Scientist: How does a nanobody hold a surface where greasy side chains lie among charged ones, across a helix and neighboring strands? That is the problem posed by small ribosomal subunit protein bS6m.

The target is: MPRYELALILKAMQRPETAAALRRTVETLMERGAVVRNLENLGERLLPYKMSKHNQRHTRGSYFLVDFYAAPSILNELLDHLHRDVDVVRPTVLKKEEQVSTSICCGAPLFPVNTQA

The starting nanobody is: QLQLVESGGGLVQAGGSMRLSCAASGSFTDYLAGWHRQAPGKQRELVAAILGSRGNYDDSVKGRFTISRDNTKNTVYLQMNSLKVEDTAVYYCARYEFTDDLYSYWGQGTQVTVSS

Here is the predicted structure of the unmutated complex.
């Protein structure tokens, strides 16, 4: 299964509410067949600009990273679910790729390389 | 301070079975718990994780390993079947906190050796 990173910004909340929101997020991932590898707390930070979500303006957020494997087919449903969560300001999923060496490519690659080993 | 103690490791022949246990000095209820392994010269890798009654598995062990827990004993289990030589590693139990940067707790590990 491909590897992804969920960058999750939660609204600023008390510690028990933050833990509950993270638990719901991990539960949703596992319900959809994802394998959660790691969870990292980046801390509460000022947002780079005021964000409006769920009819509220937010100036601060709690930032988390969730490292997981999943089938690509679940990502749209996952993001739709997270966008509806009132405690989630912004969910973002990025695909994490293994480093691929293209040093034998002579100058510029013409097409993406299908690297089936 | 949470303490995790793994047990049940040892030597087993390929094709055999083994059950690992992880006893905690505190609760596993409502926490993400998991088993990781580290073979010599390799990075630690996730084997299985459990939240509530739901377990997820790395592809390399799916269908052969089963994670479970007994909340009344504060214990998480890893049932390992159809063991292969490549399953040889130190197996670590972990419990994750959801609230702090230091919210992962790890045991000291138990050696599993699979001989052909």
């Amino acid at each position: 299964m491909p590897r992804y990173e969920l960058a999750l910004i939660l609204k600023a909340m008390q510690r028990p509410e933050t833990a509950a929101a993270l638990r719901r997020t991990v539960e949703t991932l596992m319900e959809r067949g994802a394998v959660v590898r790691n969870l990292e707390n980046l801390g509460e930070r000022l947002l780079p600009y005021k964000m409006s979500k769920h009819n509220q303006r937010h100036t601060r957020g709690s930032y988390f990273l969730v490292d997981f494997y999943a089938a690509p087919s679940i990502l749209n449903e996952l993001l739709d679910h997270l966008h509806r969560d009132v405690d989630v300001v912004r969910p973002t999923v990025l695909k994490k790729e293994e480093q691929v060496s293209t040093s034998i490519c002579c100058g510029a690659p013409l097409f993406p390389v299908n690297t089936q080993a | 301070q949470l303490q995790l103690v793994e047990s049940g490791g040892g030597l087993v022949q390929a094709g055999g079975s083994m059950r690992l246990s992880c006893a905690a000095s505190g609760s596993f209820t409502d926490y993400l718990a998991g088993w990781h392994r580290q073979a010599p010269g390799k990075q630690r890798e996730l084997v299985a994780a459990i939240l509530g009654s739901r377990g997820n598995y790395d592809d390399s062990v799916k269908g052969r390993f089963t994670i479970s827990r007994d909340n009344t004993k504060n214990t998480v289990y890893l049932q390992m079947n159809s063991l292969k030589v490549e399953d040889t590693a130190v197996y670590y139990c972990a419990r994750y906190e959801f609230t702090d940067d230091l919210y992962s707790y790890w045991g000291q590990g138990t050696q599993v050796t699979v001989s052909s």

Colleague: All structures and binding changes here are computed predictions, not laboratory measurements. Numbering runs sequentially along each chain, without an antibody scheme.

Scientist: Does the variant with L51Y and N56I in CDR2 outperform the start?

Colleague: No, it is predicted to do far worse. Binder Leu51 originally rests against target Arg23, Val26, Glu27 and Met30, while binder Asn56 hydrogen-bonds to the target's Ala34 backbone. The variant has no reliable placement, so crowding by tyrosine and loss of that bond are only possible causes.

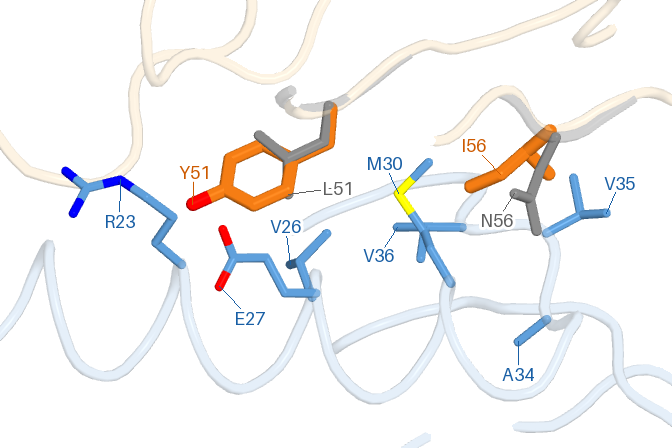
L51Y and N56I are overlaid on the earlier pose near target Val26, Met30 and Ala34, with old side chains gray, new ones orange and target residues blue. In every panel, a dashed line is a polar contact in that particular model; the text follows the consensus of the predictions, so the two can differ.

Scientist: If built, would L32W with F98V beat the parent sequence, our best so far?

Colleague: Probably not; it is expected to fall far short. In the parent, CDR1's Leu32 touches target Met30, and CDR3's Phe98 covers target Ala19, Leu22, Arg23, Val26 and Leu39. Resizing both may spoil the fit, but no dependable pose shows how.

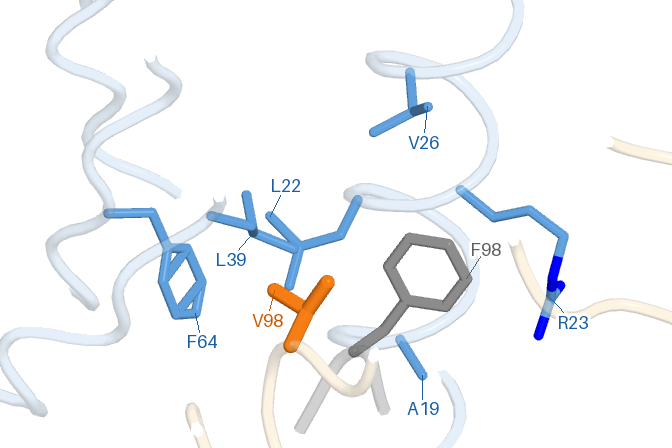
F98V is overlaid on the earlier pose near target Leu22, Val26 and Leu39.

Scientist: Would D30P with Y96F compromise the hold?

Colleague: Unlikely; the predicted hold tightens, and both swaps carry forward. In CDR1, Pro30 leans on target Arg23, replacing a backbone hydrogen bond. In CDR3, Tyr96 only grazes target Arg37, whereas Phe96 meets the greasy target Leu22 and Leu39. The pose shifts, bringing framework Leu46 against target Arg37 but costing binder Asp100 its salt bridge to target Arg15. Neither swap earns sole credit.

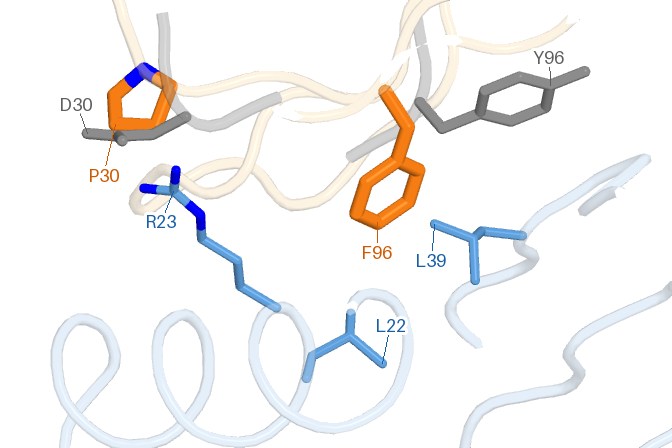
D30P and Y96F appear near target Leu22, Arg23 and Leu39, with the old binder overlaid on the new pose.

Scientist: Give me a call on L51K with F98D: keep, cut, or indifferent?

Colleague: Cut; predicted binding worsens sharply, with no trustworthy pose. Binder Leu51 and Phe98 both cover target Val26 in the parent, and burying charges there is probably costly.

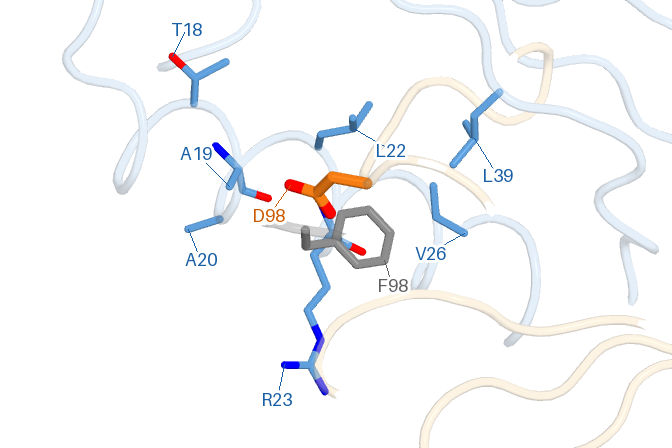
F98D is overlaid on the earlier pose near target Leu22, Arg23 and Val26.

Scientist: Is it fair to say F28N with Y103K outperforms the parent sequence?

Colleague: Yes, in the prediction, so both stay. Neither CDR1 position 28 nor CDR3 position 103 touches the target consistently, before or after. Two aromatics become polar, but the contacts don't explain the gain.

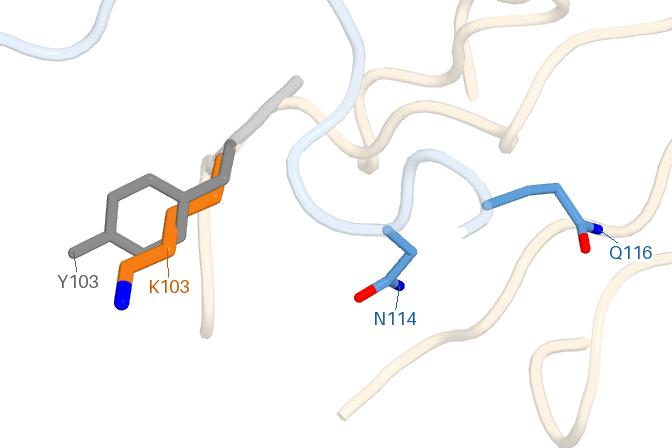
Y103K is shown with target Asn114 and Gln116.

Scientist: Would a variant with F98W and D101S in CDR3 beat that parent?

Colleague: Probably not; it is modelled as far worse. Trp98 keeps phenylalanine's partners, and Ser101, like aspartate, only skims target Arg15 and Asn41. However, binder Leu32 loses target Val26 and Met30, and binder Leu102 loses target Phe64. The larger ring might push its neighbors away, though the lost charge could also matter.

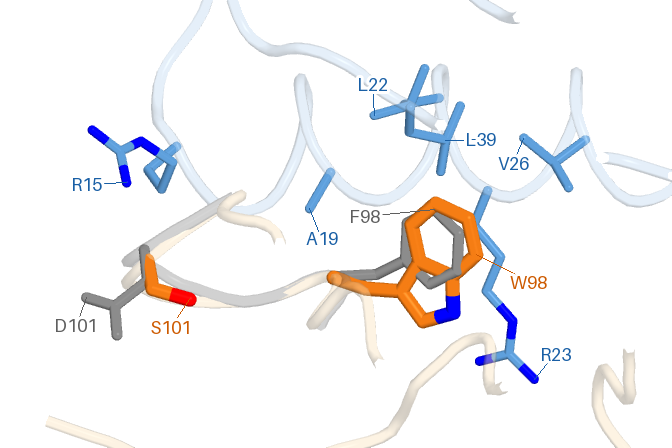
F98W and D101S are shown with target Arg15, Leu22, Val26 and Leu39.

Scientist: Are P30D and D100Q likely to loosen the grip?

Colleague: No, the computed grip improves, making this the parent sequence. Restored binder Asp30 keeps proline's contact with target Arg23 and adds a salt bridge. In CDR3, Gln100 retains aspartate's backbone hydrogen bond with target Arg15. The charge pair is a plausible cause, but it isn't isolated.

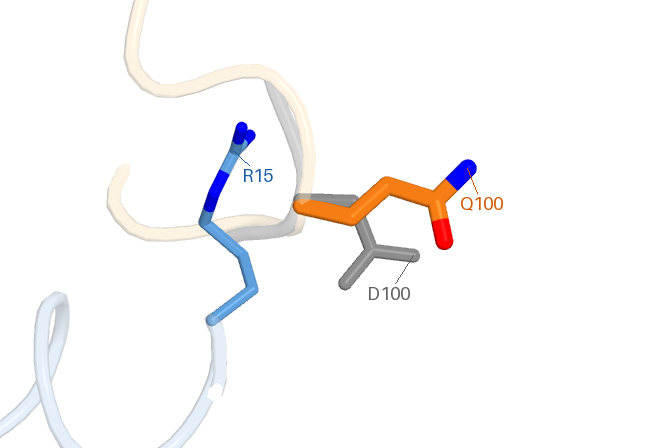
D100Q is shown beside target Arg15.

Scientist: What's your call on D30E with Y57N?

Colleague: Indifferent; predicted binding is flat, so the parent stays. Binder Glu30 preserves the salt bridge to target Arg23, suggesting either acid can reach. CDR2 position 57 just brushes target Val35 either way.

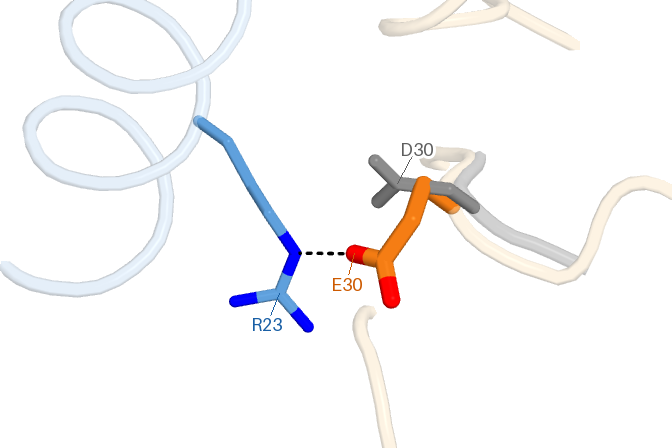
D30E is shown beside target Arg23.

Scientist: Does A49H with F96V outperform the parent?

Colleague: No, it is predicted to underperform. In CDR2, Ala49 hardly reaches the target, whereas His49 contacts target Met30, Val35 and Val36 and bonds to the Val36 backbone. But the smaller binder Val96 loses target Leu22, and framework Arg44 and Leu46 lose target Arg37. The losses apparently outweigh the gains.

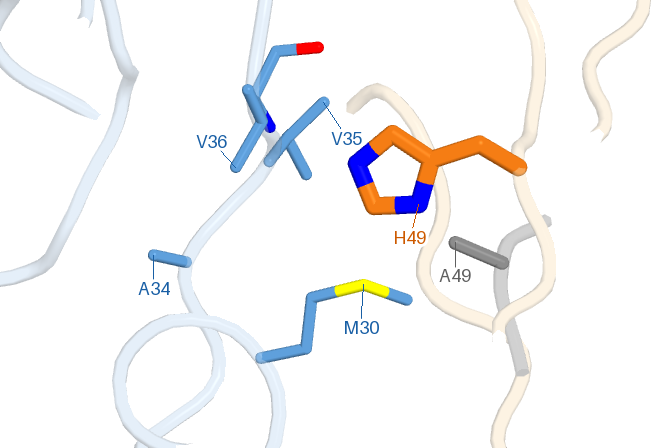
A49H is shown with target Met30, Val35 and Val36.

Scientist: If built, would N56T with Q100R come out ahead?

Colleague: Probably not; it is modelled as even with the parent. Binder Thr56 still touches target Met30 and Val35 but lacks asparagine's hydrogen bonds to the target backbone, so those seem dispensable here. Binder Arg100 keeps the backbone bond with target Arg15.

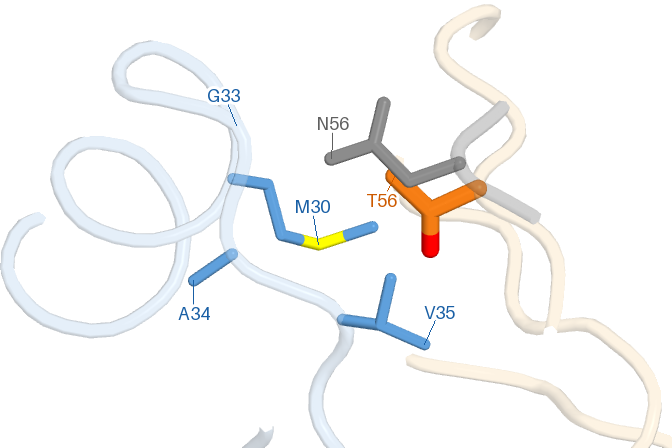
N56T is shown with target Met30, Ala34 and Val35.

Scientist: Would L51V with F98W compromise the hold?

Colleague: Yes, the predicted hold weakens. The shorter binder Val51 loses target Val26, while binder Trp98 adds target Leu39. That added reach may not repay uncovering Val26, or tryptophan itself may fit poorly.

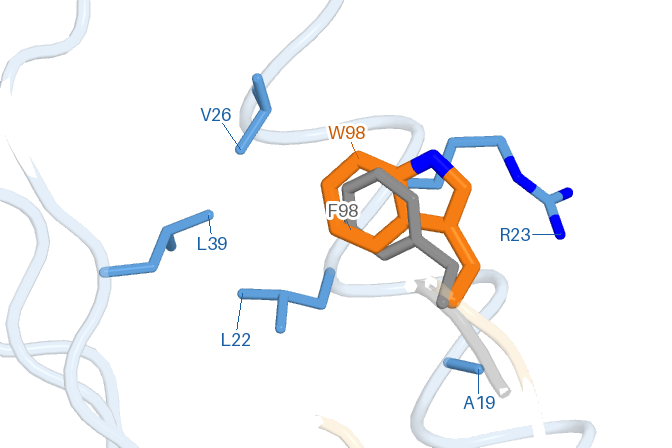
F98W is shown with target Leu22, Val26 and Leu39.

Scientist: Keep, cut, or indifferent on G55A with T99G?

Colleague: Indifferent; computed binding is about the same. CDR2 position 55 has no lasting contact either way, and CDR3's Gly99 gives up only threonine's faint touch on target Arg15 and Ala19.

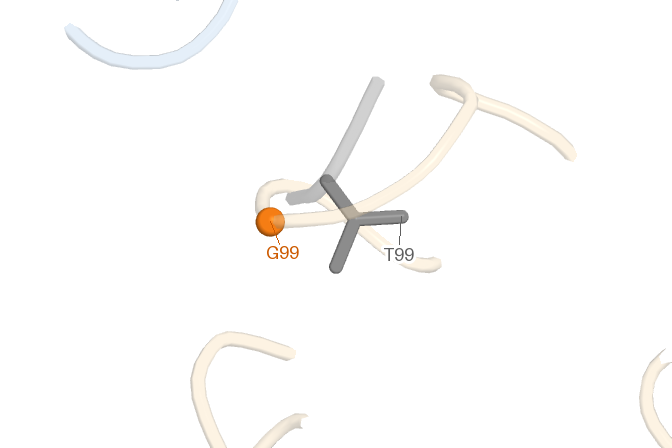
T99G is shown with no target residue close enough to draw.

Scientist: Is F96Y with Q100D better than the parent sequence?

Colleague: No, they are predicted to be on par. Binder Tyr96 covers target Leu22 and Leu39 as phenylalanine does, and binder Asp100 keeps the backbone bond with target Arg15. Both restore starting residues, so Phe96 and Gln100 don't appear essential in this background.

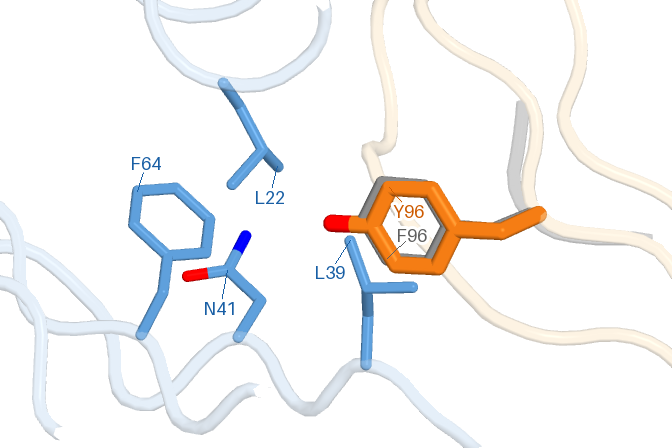
F96Y is shown with target Leu22, Leu39 and Phe64.

Scientist: Would a variant with L51F and L102I beat the parent?

Colleague: Probably not; it is expected to fall far short. Binder Phe51 adds target Arg23 to leucine's contacts. In CDR3, Leu102 touches target Arg15, Ala19 and Phe64 and makes a backbone hydrogen bond with target Asn41; isoleucine keeps only Ala19 and Phe64. Either ring bulk or altered branching could contribute.

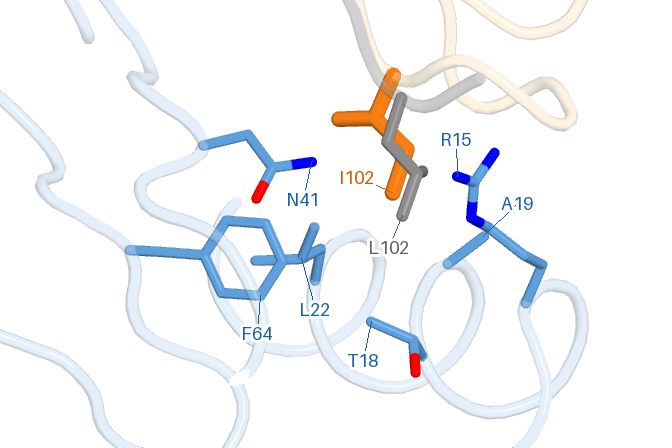
L102I is shown with target Arg15, Ala19, Asn41 and Phe64.

Scientist: Would N56Y with L102F weaken the hold?

Colleague: Yes, greatly, by prediction. Binder Tyr56 loses target Val35 and asparagine's hydrogen bonds. Binder Phe102 reaches target Thr18 but loses the bond with target Asn41. The pose shifts, perhaps to accommodate the rings.

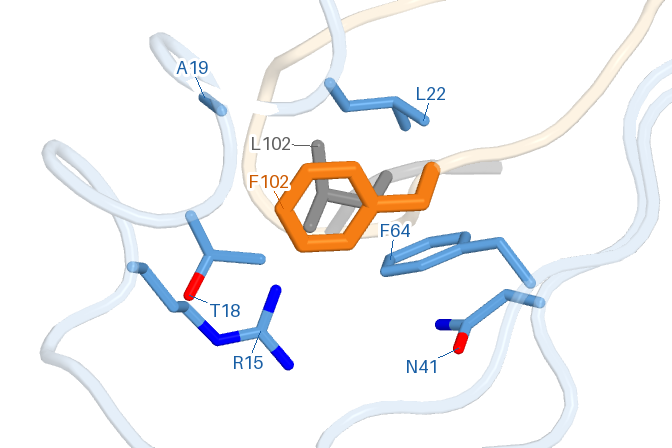
L102F is shown with target Thr18, Asn41 and Phe64.

Scientist: Your call on F96Y with T99G?

Colleague: Indifferent; modelled binding is flat. Binder Tyr96 again keeps target Leu22 and Leu39, and binder Gly99 sheds only marginal contacts. The added hydroxyl seems tolerated.

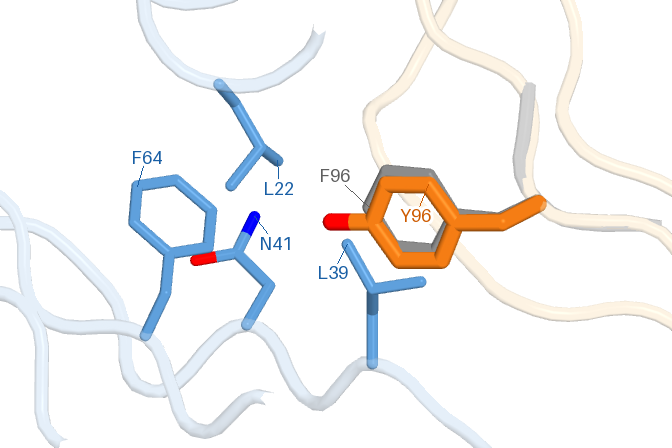
F96Y is shown with target Leu22, Leu39 and Asn41.

Scientist: Does F98I with L102I outperform the parent sequence?

Colleague: No, predicted performance is level. Binder Ile98 keeps target Leu22 and Arg23 but loses Val26. Binder Ile102 leaves target Arg15 and Ala19 for Leu22, Leu39, Glu40 and Asn41, retaining Phe64. This repacking may compensate, and it suggests L102I isn't harmful in every setting.

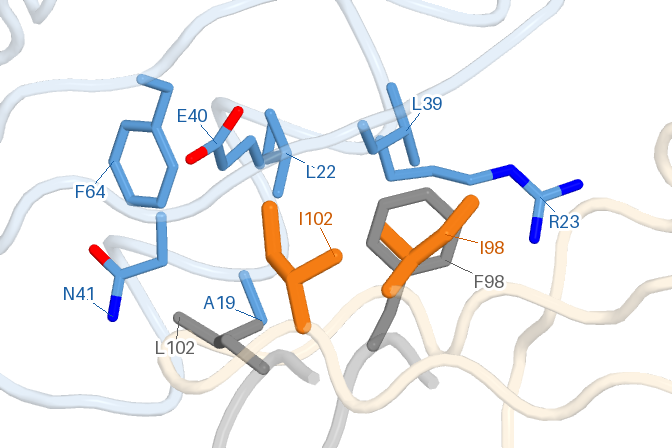
F98I and L102I are shown with target Leu22, Arg23, Leu39 and Phe64.

Scientist: Which design is best overall?

Colleague: The one reached through P30D and D100Q, which is predicted to bind far better than the start, with a confident interface. Its net swaps are F28N, Y96F, D100Q and Y103K.

Its sequence is: QLQLVESGGGLVQAGGSMRLSCAASGSNTDYLAGWHRQAPGKQRELVAAILGSRGNYDDSVKGRFTISRDNTKNTVYLQMNSLKVEDTAVYYCARFEFTQDLKSYWGQGTQVTVSS

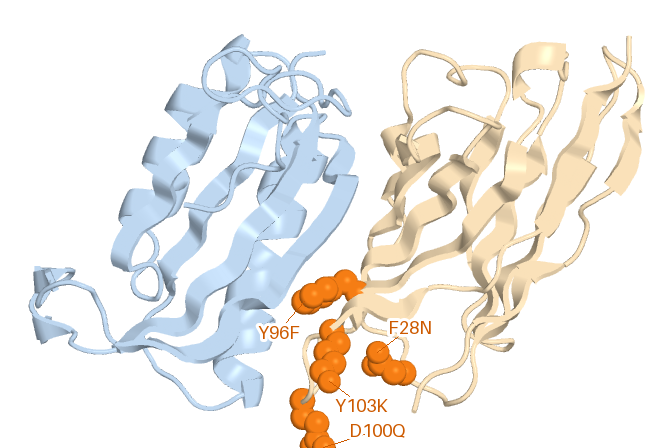
The final complex shows the target pale blue and the binder pale orange, with side chains that differ from the start as orange spheres.

Scientist: What does this target want from a binder?

Colleague: The predictions favor a closely fitted hydrophobic center: binder Leu32 and Leu51 over target Val26 and Met30, phenylalanine or tyrosine at binder 96 against target Leu22 and Leu39, binder Phe98 on the helix, and binder Leu102 by target Phe64. Paired isoleucines at 98 and 102 also serve.

Around that center, they favor an acid at binder 30 facing target Arg23, a compact polar residue at binder 56, and the polar pair Asn28 and Lys103 outside the contacts. Binder 100 accepts varied side chains, probably because its bond involves backbone. They disfavor variants that put charges at binder 51 and 98, bulkier rings at 32, 51, 56, 98 or 102, or valine at 51, 96 or 98. Because the swaps come in pairs, each single-position preference remains an inference.